The target is a type II toxin-antitoxin system HicA family toxin from Methanomicrobiales.

Target sequence: MKLPVISGRKMVKVLHRKGWTAIRQTGSHVIMQKDDVPDELSIPQHDKLKPGIVHQCIEIAGLTENDF

Starting antibody Fv, with each chain numbered sequentially: VH: EVQLQQSGAELVKPGASVKISCKASGYTFTNSDFNWVKQSRGKSLEWIGYINYRSGKTNYNQRFKGKATLTVDKSSSTAYIQLNSLTSEDSAVYYCARWSTPGGITTMYWGQGTSVTVSS VL: DIVMTQTTSSLSASLGDRVTISCRASQDIGLALNWYQQKPDGTVKLLLYYGSWLASGVPSRFSGSGSGTDYSLTISNLEPEDIATYYCQQYYSDPQTFGGGTKLEIK

Modelled complex:
Amino acid sequence: MKLPVISGRKMVKVLHRKGWTAIRQTGSHVIMQKDDVPDELSIPQHDKLKPGIVHQCIEIAGLTENDF
Amino acid sequence: EVQLQQSGAELVKPGASVKISCKASGYTFTNSDFNWVKQSRGKSLEWIGYINYRSGKTNYNQRFKGKATLTVDKSSSTAYIQLNSLTSEDSAVYYCARWSTPGGITTMYWGQGTSVTVSS
Amino acid sequence: DIVMTQTTSSLSASLGDRVTISCRASQDIGLALNWYQQKPDGTVKLLLYYGSWLASGVPSRFSGSGSGTDYSLTISNLEPEDIATYYCQQYYSDPQTFGGGTKLEIK
């Protein structure tokens, strides 16, 4: 899958559509959880997410091109 | 459907300790924070802290460090708060609450509240 | 600590009315704000989360708006079951804090 260029705010909305919820924030990072997934996701609220964070979200949440 | 059932009301003497349970039923979860909230009579809600059910990691409001201890028992799907060295200022209703995304839809489950009365 | 202020402590309105309850944070909280309903019997329920996202099972006549430091909850077409106290809560920074509450009474 080609790595999308995406903001933190848009990623939170993408993850929310996939059943994740924002449970708290730590500084500029929104913390998201989903039932039955052991991992938390920490999403910085930057205009452009670094590739490593985008990769992590895709893998942990099982995102596909259609989710973007 | 998840329900949070809290233990019954407590009447205790100053200096004692009390332990309140919050049992989750109808669902097994792996990464969920149980939050605890205090409400004194006629006052607003006050966040005590949370405990992550899977990891046991806790985070406390500084005002409750030393007063409250949060624990979990994974085998019974139960979270606990222990309150120590009770004074009249600890008299309140205590709630547990947790986020959930059943079927991908966000909700928050709240226990019914447990009244603690500290009197001589 | 982030102070959450609900300047209106009590509000009276008629069935069918539209009411707006305000909540102000002492600093920008980045939409990390929830709204709760507490019935007179003490039962607490999440209405809205992340500023404006509607929680499961909550009627669409409840809506949220705002950003930065200023947030509001709007209840359209008031019904008898809306008699309650409404609290905002920030979860942007620990310790999480609540507003003082706004008690809604229906004439």
């Amino acid at each position: 899958m080609k790595l999308p260029v995406i903001s933190g705010r848009k990623m939170v909305k993408v993850l929310h559509r996939k059943g994740w919820t924002a449970i708290r924030q730590t500084g500029s990072h929104v913390i998201m959880q989903k039932d039955d997934v052991p991992d938390e996701l920490s999403i910085p609220q930057h205009d452009k997410l670094k590739p490593g964070i985008v990769h992590q979200c895709i893998e942990i949440a099982g995102l596909t091109e259609n989710d973007f | 459907e998840v329900q949070l059932q809290q233990s019954g009301a407590e009447l205790v003497k100053p200096g004692a300790s009390v332990k309140i349970s919050c049992k989750a039923s109808g669902y097994t979860f792996t990464n969920s924070d149980f939050n605890w909230v205090k409400q004194s009579r006629g006052k607003s809600l006050e966040w005590i802290g949370y405990i992550n059910y899977r990891s046991g990691k806790t985070n406390y409001n500084q005002r409750f460090k030393g007063k409250a201890t949060l624990t979990v028992d994974k085998s019974s799907s139960t979270a606990y708060i222990q309150l120590n060295s009770l004074t009249s200022e600890d008299s309140a209703v205590y709630y547990c609450a947790r986020w959930s995304t059943p079927g991908g839809i966000t909700t928050m489950y709240w226990g019914q509240g447990t009244s603690v009365t500290v009197s001589s | 600590d982030i102070v959450m202020t609900q300047t209106t402590s009590s509000l009276s309105a008629s069935l069918g009315d539209r009411v707006t309850i305000s909540c102000r944070a002492s600093q920008d909280i980045g939409l990390a704000l929830n709204w709760y309903q507490q019935k007179p019997d003490g039962t607490v329920k999440l209405l809205l989360y992340y500023g404006s996202w509607l929680a499961s099972g909550v009627p669409s006549r409840f809506s949220g708006s705002g950003s930065g430091t200023d947030y509001s909850l709007t209840i359209s077409n008031l019904e008898p079951e809306d008699i309650a106290t409404y609290y905002c809560q920030q979860y942007y920074s620990d310790p999480q804090t609540f507003g003082g509450g706004t008690k809604l009474e229906i004439k």

Nothing here comes from an assay; every structure and every effect on binding is a model's prediction.

## Step 1

The substitutions are heavy-chain Ser100→Gly + light-chain Tyr49→Leu. The serine hydrogen-bonds to target Asp35, while the tyrosine lies against target His16 and hydrogen-bonds to it. For this variant, the predicted strength of binding persists, and the starting design remains the incumbent, the best so far.

Glycine makes no steady contact and leucine only grazes the histidine. Light-chain Trp53 gains contact with target Val12 and Lys13, which may offset the lost hydrogen bonds.

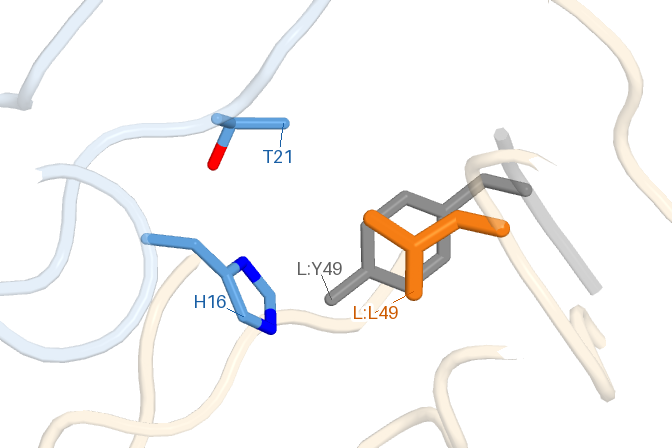
Light-chain Tyr49→Leu beside target His16 and Thr21, with the old side chain gray, the new one orange and target residues blue. Each close-up shows one of several predicted models, with close polar atoms joined by dashes; the text follows the consensus of the predictions, so the two can differ.

## Step 2

In light-chain Trp53→Asn + Tyr91→Leu, the outgoing tryptophan rests on target His16, and the tyrosine on target Ile23 and Arg24. The variant shows improved predicted binding and becomes the incumbent.

Asparagine hydrogen-bonds to target His16, while light-chain Tyr49 stops doing so. Leucine retains the contact with target Arg24 and a backbone-to-backbone hydrogen bond with target Gln25. A small polar partner may suit the histidine, though either substitution could be responsible.

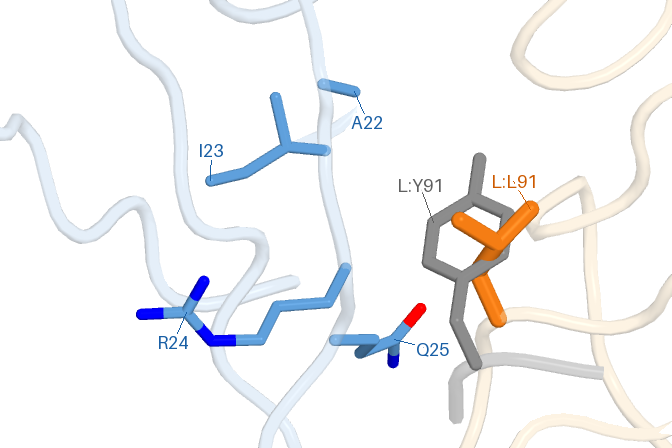
Light-chain Tyr91→Leu beside target Ala22, Ile23, Arg24 and Gln25.

## Step 3

Next comes heavy-chain Tyr27→Arg + Asp33→Asn. The tyrosine has no steady contact in this incumbent, while the aspartate forms a salt bridge with target Arg24. The pair neither helps nor hurts predicted binding, and is not kept.

The new arginine finds no lasting partner, and asparagine only brushes target Ile23, Gln33 and Glu40. The salt bridge therefore seems dispensable here, perhaps because burying charges costs much of what pairing them gains.

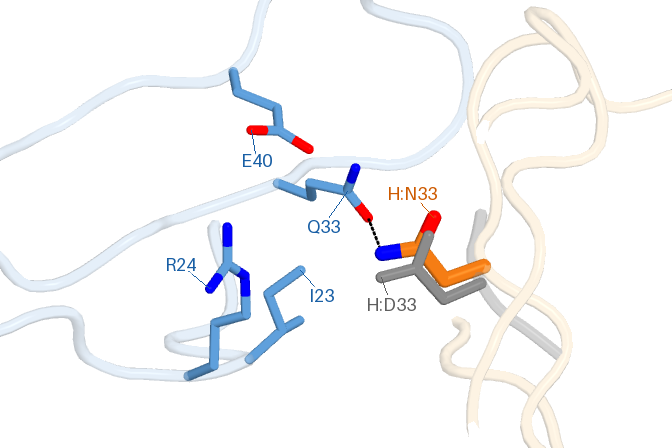
Heavy-chain Asp33→Asn near target Ile23, Arg24, Gln33 and Glu40.

## Step 4

Heavy-chain Thr101→Ser + Thr106→Ile alters the CDR-H3 loop. The first threonine touches target Gly19 and hydrogen-bonds with target Asp35; the second touches and hydrogen-bonds to target Thr21. Predicted binding strength grows, and both substitutions are carried forward.

Serine hydrogen-bonds to the backbone of target Gly19 and keeps its own backbone bond to target Asp35. Isoleucine spreads across target His16, Gly19 and Thr21. Broader nonpolar packing plausibly outweighs a lost hydrogen bond, but the serine may contribute too.

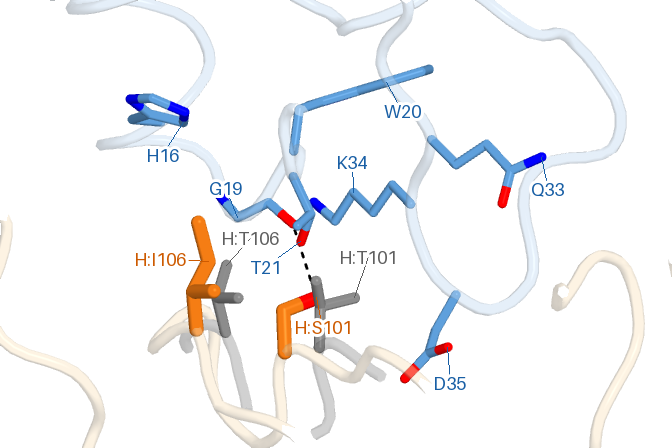
Heavy-chain Thr101→Ser + Thr106→Ile near target His16, Gly19, Thr21 and Asp35.

## Step 5

The substitutions are heavy-chain Ile106→Val + light-chain Tyr50→Ile. The original isoleucine covers target His16, Gly19 and Thr21, and the tyrosine covers target Val12, His16, Ala22 and Val30. The variant shows greatly reduced predicted binding and is discarded.

The model cannot place this binder reliably, so there are no new contacts to interpret. Shrinking two side chains around target His16 may remove too much packing at once.

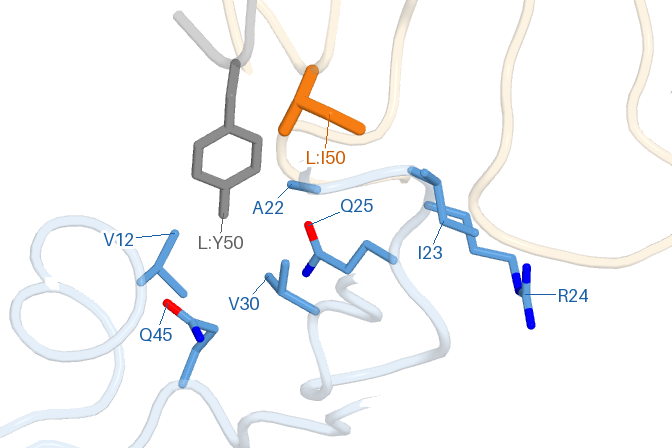
Light-chain Tyr50→Ile with target residues including Val12, Ala22 and Val30.

## Step 6

Light-chain Ala32→Met replaces a small residue that scarcely reaches target Gln25. In the model this helps binding, and the variant becomes the incumbent.

Methionine lies across target Ala22, Arg24, Gln25 and Val30, taking over some contacts from light-chain Tyr50 and Leu91. As the only substitution, it earns the credit, probably because its long, flexible side chain fills space against the target's strands.

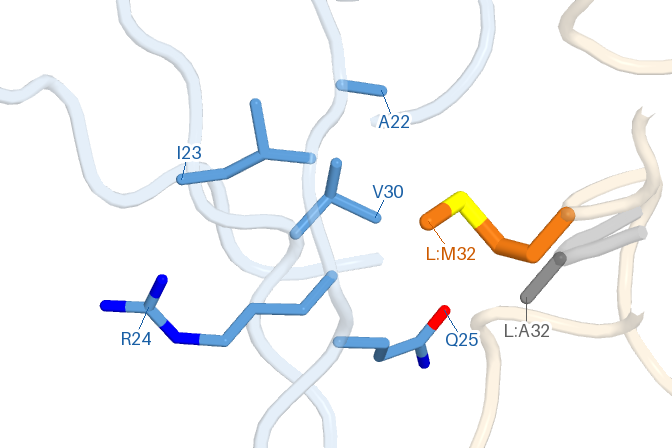
Light-chain Ala32→Met beside target Ala22, Ile23, Arg24, Gln25 and Val30.

## Step 7

This step makes heavy-chain Tyr27→His + light-chain Gly30→Phe. The tyrosine now rests on target Asp35, and the glycine just reaches target Arg9. Predicted binding strength shrinks, so the incumbent stands.

Histidine holds no steady contact, phenylalanine only skims target Arg9 and Gln25, and light-chain Leu31 leaves that arginine. Lost packing or unhelpful bulk in place of glycine could explain the decline.

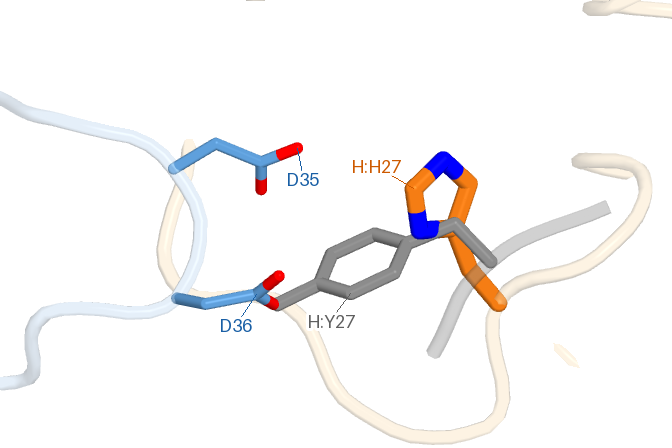
Heavy-chain Tyr27→His near target Asp35 and Asp36.

## Step 8

In heavy-chain Ser100→Asn + Ile106→Met, the outgoing serine hydrogen-bonds to target Asp35 and the isoleucine spans target His16, Gly19 and Thr21. The variant shows reduced predicted binding and is set aside.

Asparagine hardly meets the aspartate, and methionine keeps only target Thr21. Since the serine's bond was lost without evident cost in step 1, the narrower packing is the likelier cause.

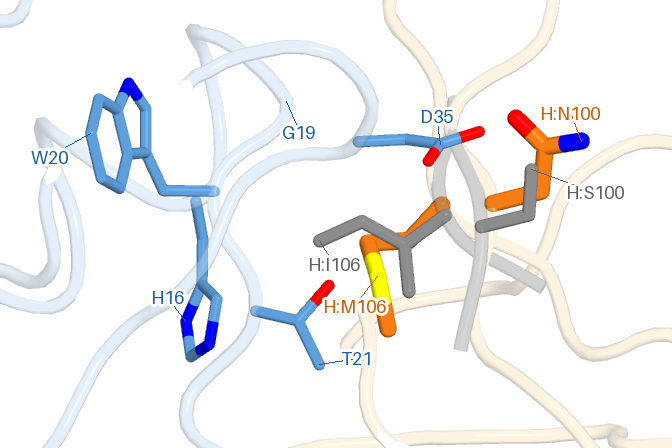
Heavy-chain Ser100→Asn + Ile106→Met near target His16, Gly19, Thr21 and Asp35.

## Step 9

Light-chain Tyr49→Ser + Leu91→Lys replaces a ring lying on target His16 and a leucine now lying on target Ile23. The pair badly hurts predicted binding and is dropped.

Serine loses the histidine. Lysine still touches target Ile23 and adds a hydrogen bond to its backbone, but a salt bridge from heavy-chain Arg98 to target Asp35 disappears. Losing the ring, placing a positive charge near target Arg24, or both may outweigh the new bond.

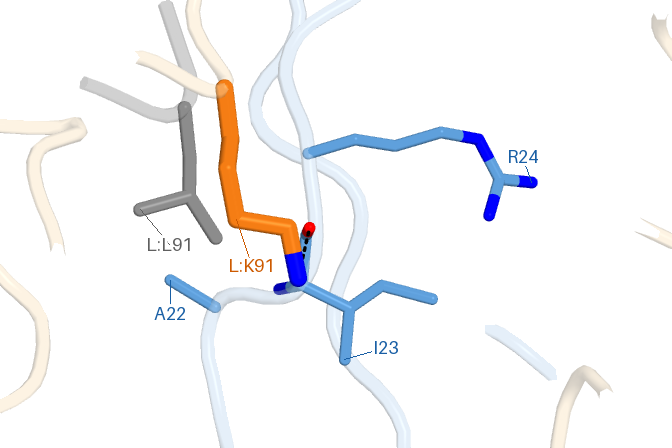
Light-chain Leu91→Lys beside target Ala22, Ile23 and Arg24.

## Step 10

The substitutions are heavy-chain Thr30→Val + Asp33→Leu. The threonine hydrogen-bonds to the backbone of target Asp36. The aspartate pairs with target Arg24 and hydrogen-bonds to target Gln33, close to the like charge of target Glu40. Computed binding strength falls, and the incumbent stays.

Valine has no stable contact, while leucine settles against target Ile23 and Gln33. Heavy-chain Tyr50 loses target Arg24, and heavy-chain Trp99 loses target Ile23. Given step 3, disturbed neighbours and lost hydrogen bonds seem better explanations than the missing salt bridge alone.

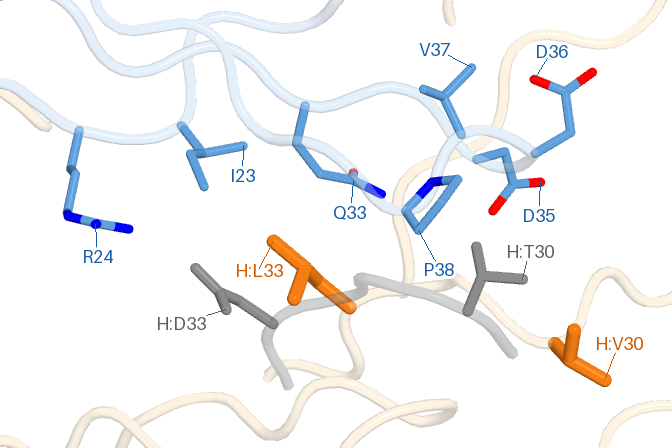
Heavy-chain Thr30→Val + Asp33→Leu near target Ile23, Arg24, Gln33 and Asp36.

## Step 11

Heavy-chain Asn31→Ser + light-chain Asn53→Lys replaces two hydrogen-bonding amides, the first bonded to the backbone of target Pro38 and the second to target His16. The variant shows weaker modelled binding and is not kept.

Both new residues make only glancing contacts, and heavy-chain Ile106 loses the histidine. Serine may be too short, and lysine too long and mobile, to reproduce the asparagine bonds.

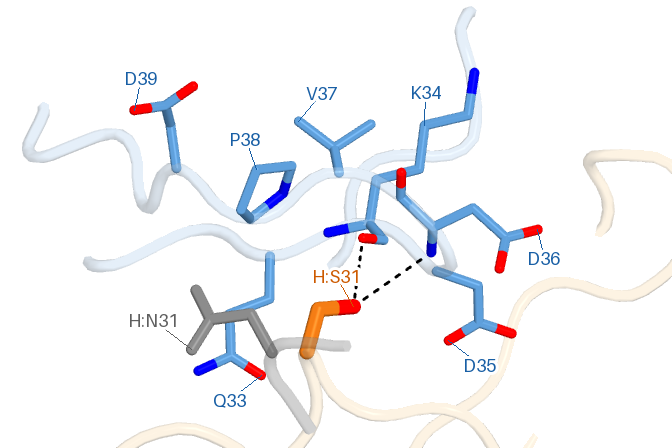
Heavy-chain Asn31→Ser beside target residues Gln33 through Asp39.

## Step 12

Light-chain Leu31→Asp changes a residue that leans on target Arg9. The substitution sharply hurts predicted binding and is rejected.

Although the charges are opposite, no salt bridge forms, and the aspartate has no steady target contact. Bonds elsewhere to target His16, Gln33 and Asp35 also vanish. The new charge may unsettle its loop and shift the wider interface.

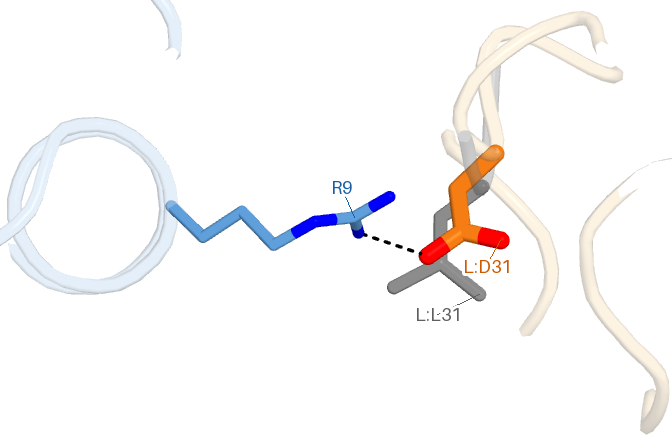
Light-chain Leu31→Asp near target Arg9.

## Step 13

Heavy-chain Tyr27→Phe + light-chain Gly30→Leu revisits the tyrosine on target Asp35 and the glycine at the edge of target Arg9. Predicted binding strength shrinks greatly, leaving the incumbent in place.

Phenylalanine makes no lasting contact, and leucine merely brushes target Gln25. As in step 7, the loop may need glycine's flexibility or the tyrosine may matter, but the contacts do not explain so large a fall.

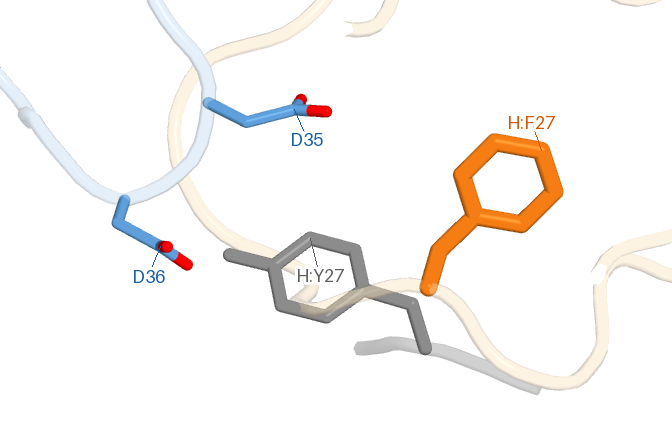
Heavy-chain Tyr27→Phe near target Asp35 and Asp36.

## Step 14

In heavy-chain Ser32→Gly + light-chain Tyr92→Phe, the outgoing serine grazes target Gln33 and Asp35, and the tyrosine rests on target Gln25. The variant shows improved predicted binding and becomes the incumbent.

Phenylalanine preserves the ring's contact, glycine still grazes target Gln33, and heavy-chain Thr30 gains a hydrogen bond to target Asp36. Glycine may let its loop settle better, though neither substitution is tested alone. Light-chain Leu31 loses target Arg9, suggesting that this contact alone does not explain step 12.

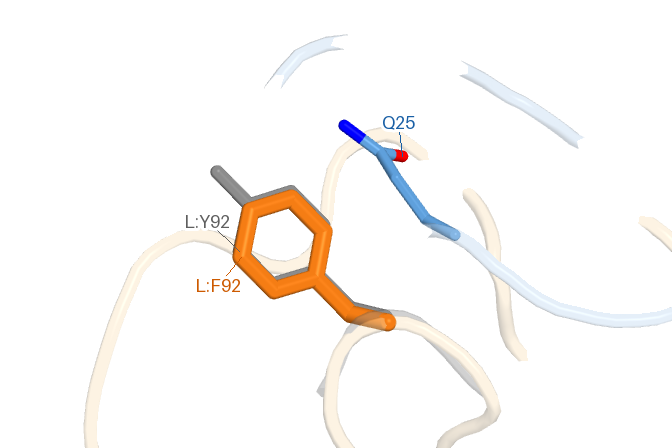
Light-chain Tyr92→Phe beside target Gln25.

## Step 15

The substitutions are heavy-chain Ile106→Pro + light-chain Met32→Phe. Isoleucine covers target His16, Gly19 and Thr21, and methionine covers target Ala22, Arg24, Gln25 and Val30. The pair severely hurts computed binding and is discarded.

Phenylalanine keeps methionine's partners, but proline retains only target Thr21, and some heavy-chain contacts with target Asp35 and Asp36 disappear. Proline's constrained backbone is a plausible cause, although the rigid aromatic ring could contribute.

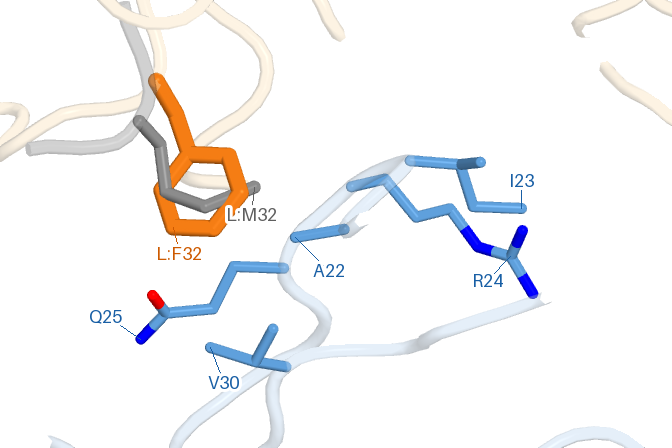
Light-chain Met32→Phe beside target Ala22, Ile23, Arg24, Gln25 and Val30.

## Step 16

Light-chain Tyr49→Phe removes the hydroxyl from a framework ring resting on target His16. Predicted binding strength holds about level, and the incumbent is retained.

Phenylalanine sits against the same histidine, so the hydroxyl appears unnecessary. Light-chain Gln96 loses a hydrogen bond to the backbone of target Ile23 without evident cost.

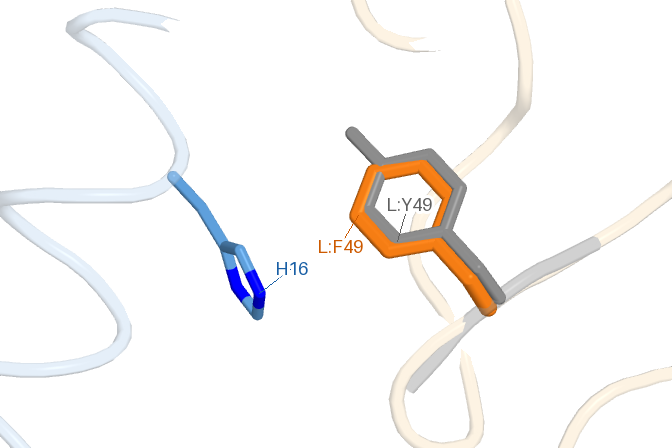
Light-chain Tyr49→Phe beside target His16.

## The resulting design

The best design is the incumbent from step 14, predicted to bind far better than the start, with a confidently modelled interface. It carries heavy-chain Ser32→Gly + Thr101→Ser + Thr106→Ile and light-chain Ala32→Met + Trp53→Asn + Tyr91→Leu + Tyr92→Phe.

Final sequence: VH: EVQLQQSGAELVKPGASVKISCKASGYTFTNGDFNWVKQSRGKSLEWIGYINYRSGKTNYNQRFKGKATLTVDKSSSTAYIQLNSLTSEDSAVYYCARWSSPGGIITMYWGQGTSVTVSS VL: DIVMTQTTSSLSASLGDRVTISCRASQDIGLMLNWYQQKPDGTVKLLLYYGSNLASGVPSRFSGSGSGTDYSLTISNLEPEDIATYYCQQLFSDPQTFGGGTKLEIK

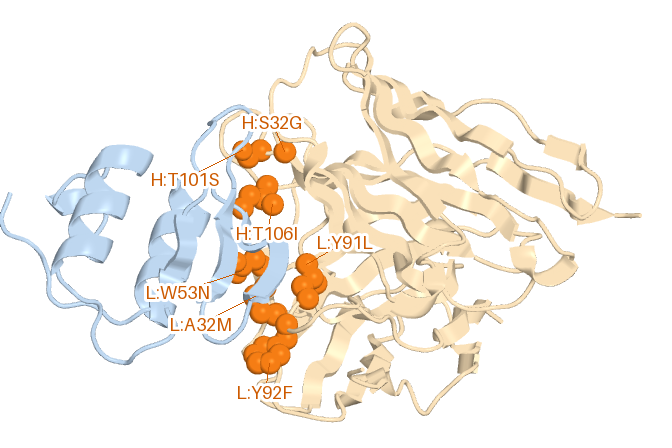
The final complex, with the target pale blue, the binder pale orange and side chains that differ from the start as orange spheres.

## What the predictions favor

The predictions favor well-fitted nonpolar side chains against the target's strands and helix. Light-chain Met32, spanning target Ala22, Arg24, Gln25 and Val30, has the clearest support, with light-chain Leu91 and Phe92 and heavy-chain Trp99 packing nearby. Around target His16, the favored arrangement is branched heavy-chain Ile106, aromatic rings at light-chain positions 49 and 50, and hydrogen-bonding light-chain Asn53, with heavy-chain Ser101 bonding to target Gly19.

The target loop from Asp35 to Pro38 is best matched by polar partners: heavy-chain Tyr27, Thr30, Asn31 and Ser100 for hydrogen bonds, and heavy-chain Arg98 for a salt bridge. Heavy-chain position 33 seems to accept aspartate or asparagine.

The predictions argue directly against aspartate at light-chain position 31. With less certainty, because the substitutions come in pairs, they disfavor bulk at light-chain position 30, lysine at light-chain positions 53 and 91, nonpolar residues at heavy-chain positions 30 and 33, and replacements for heavy-chain Ile106 or light-chain Tyr50 that cover less of the target.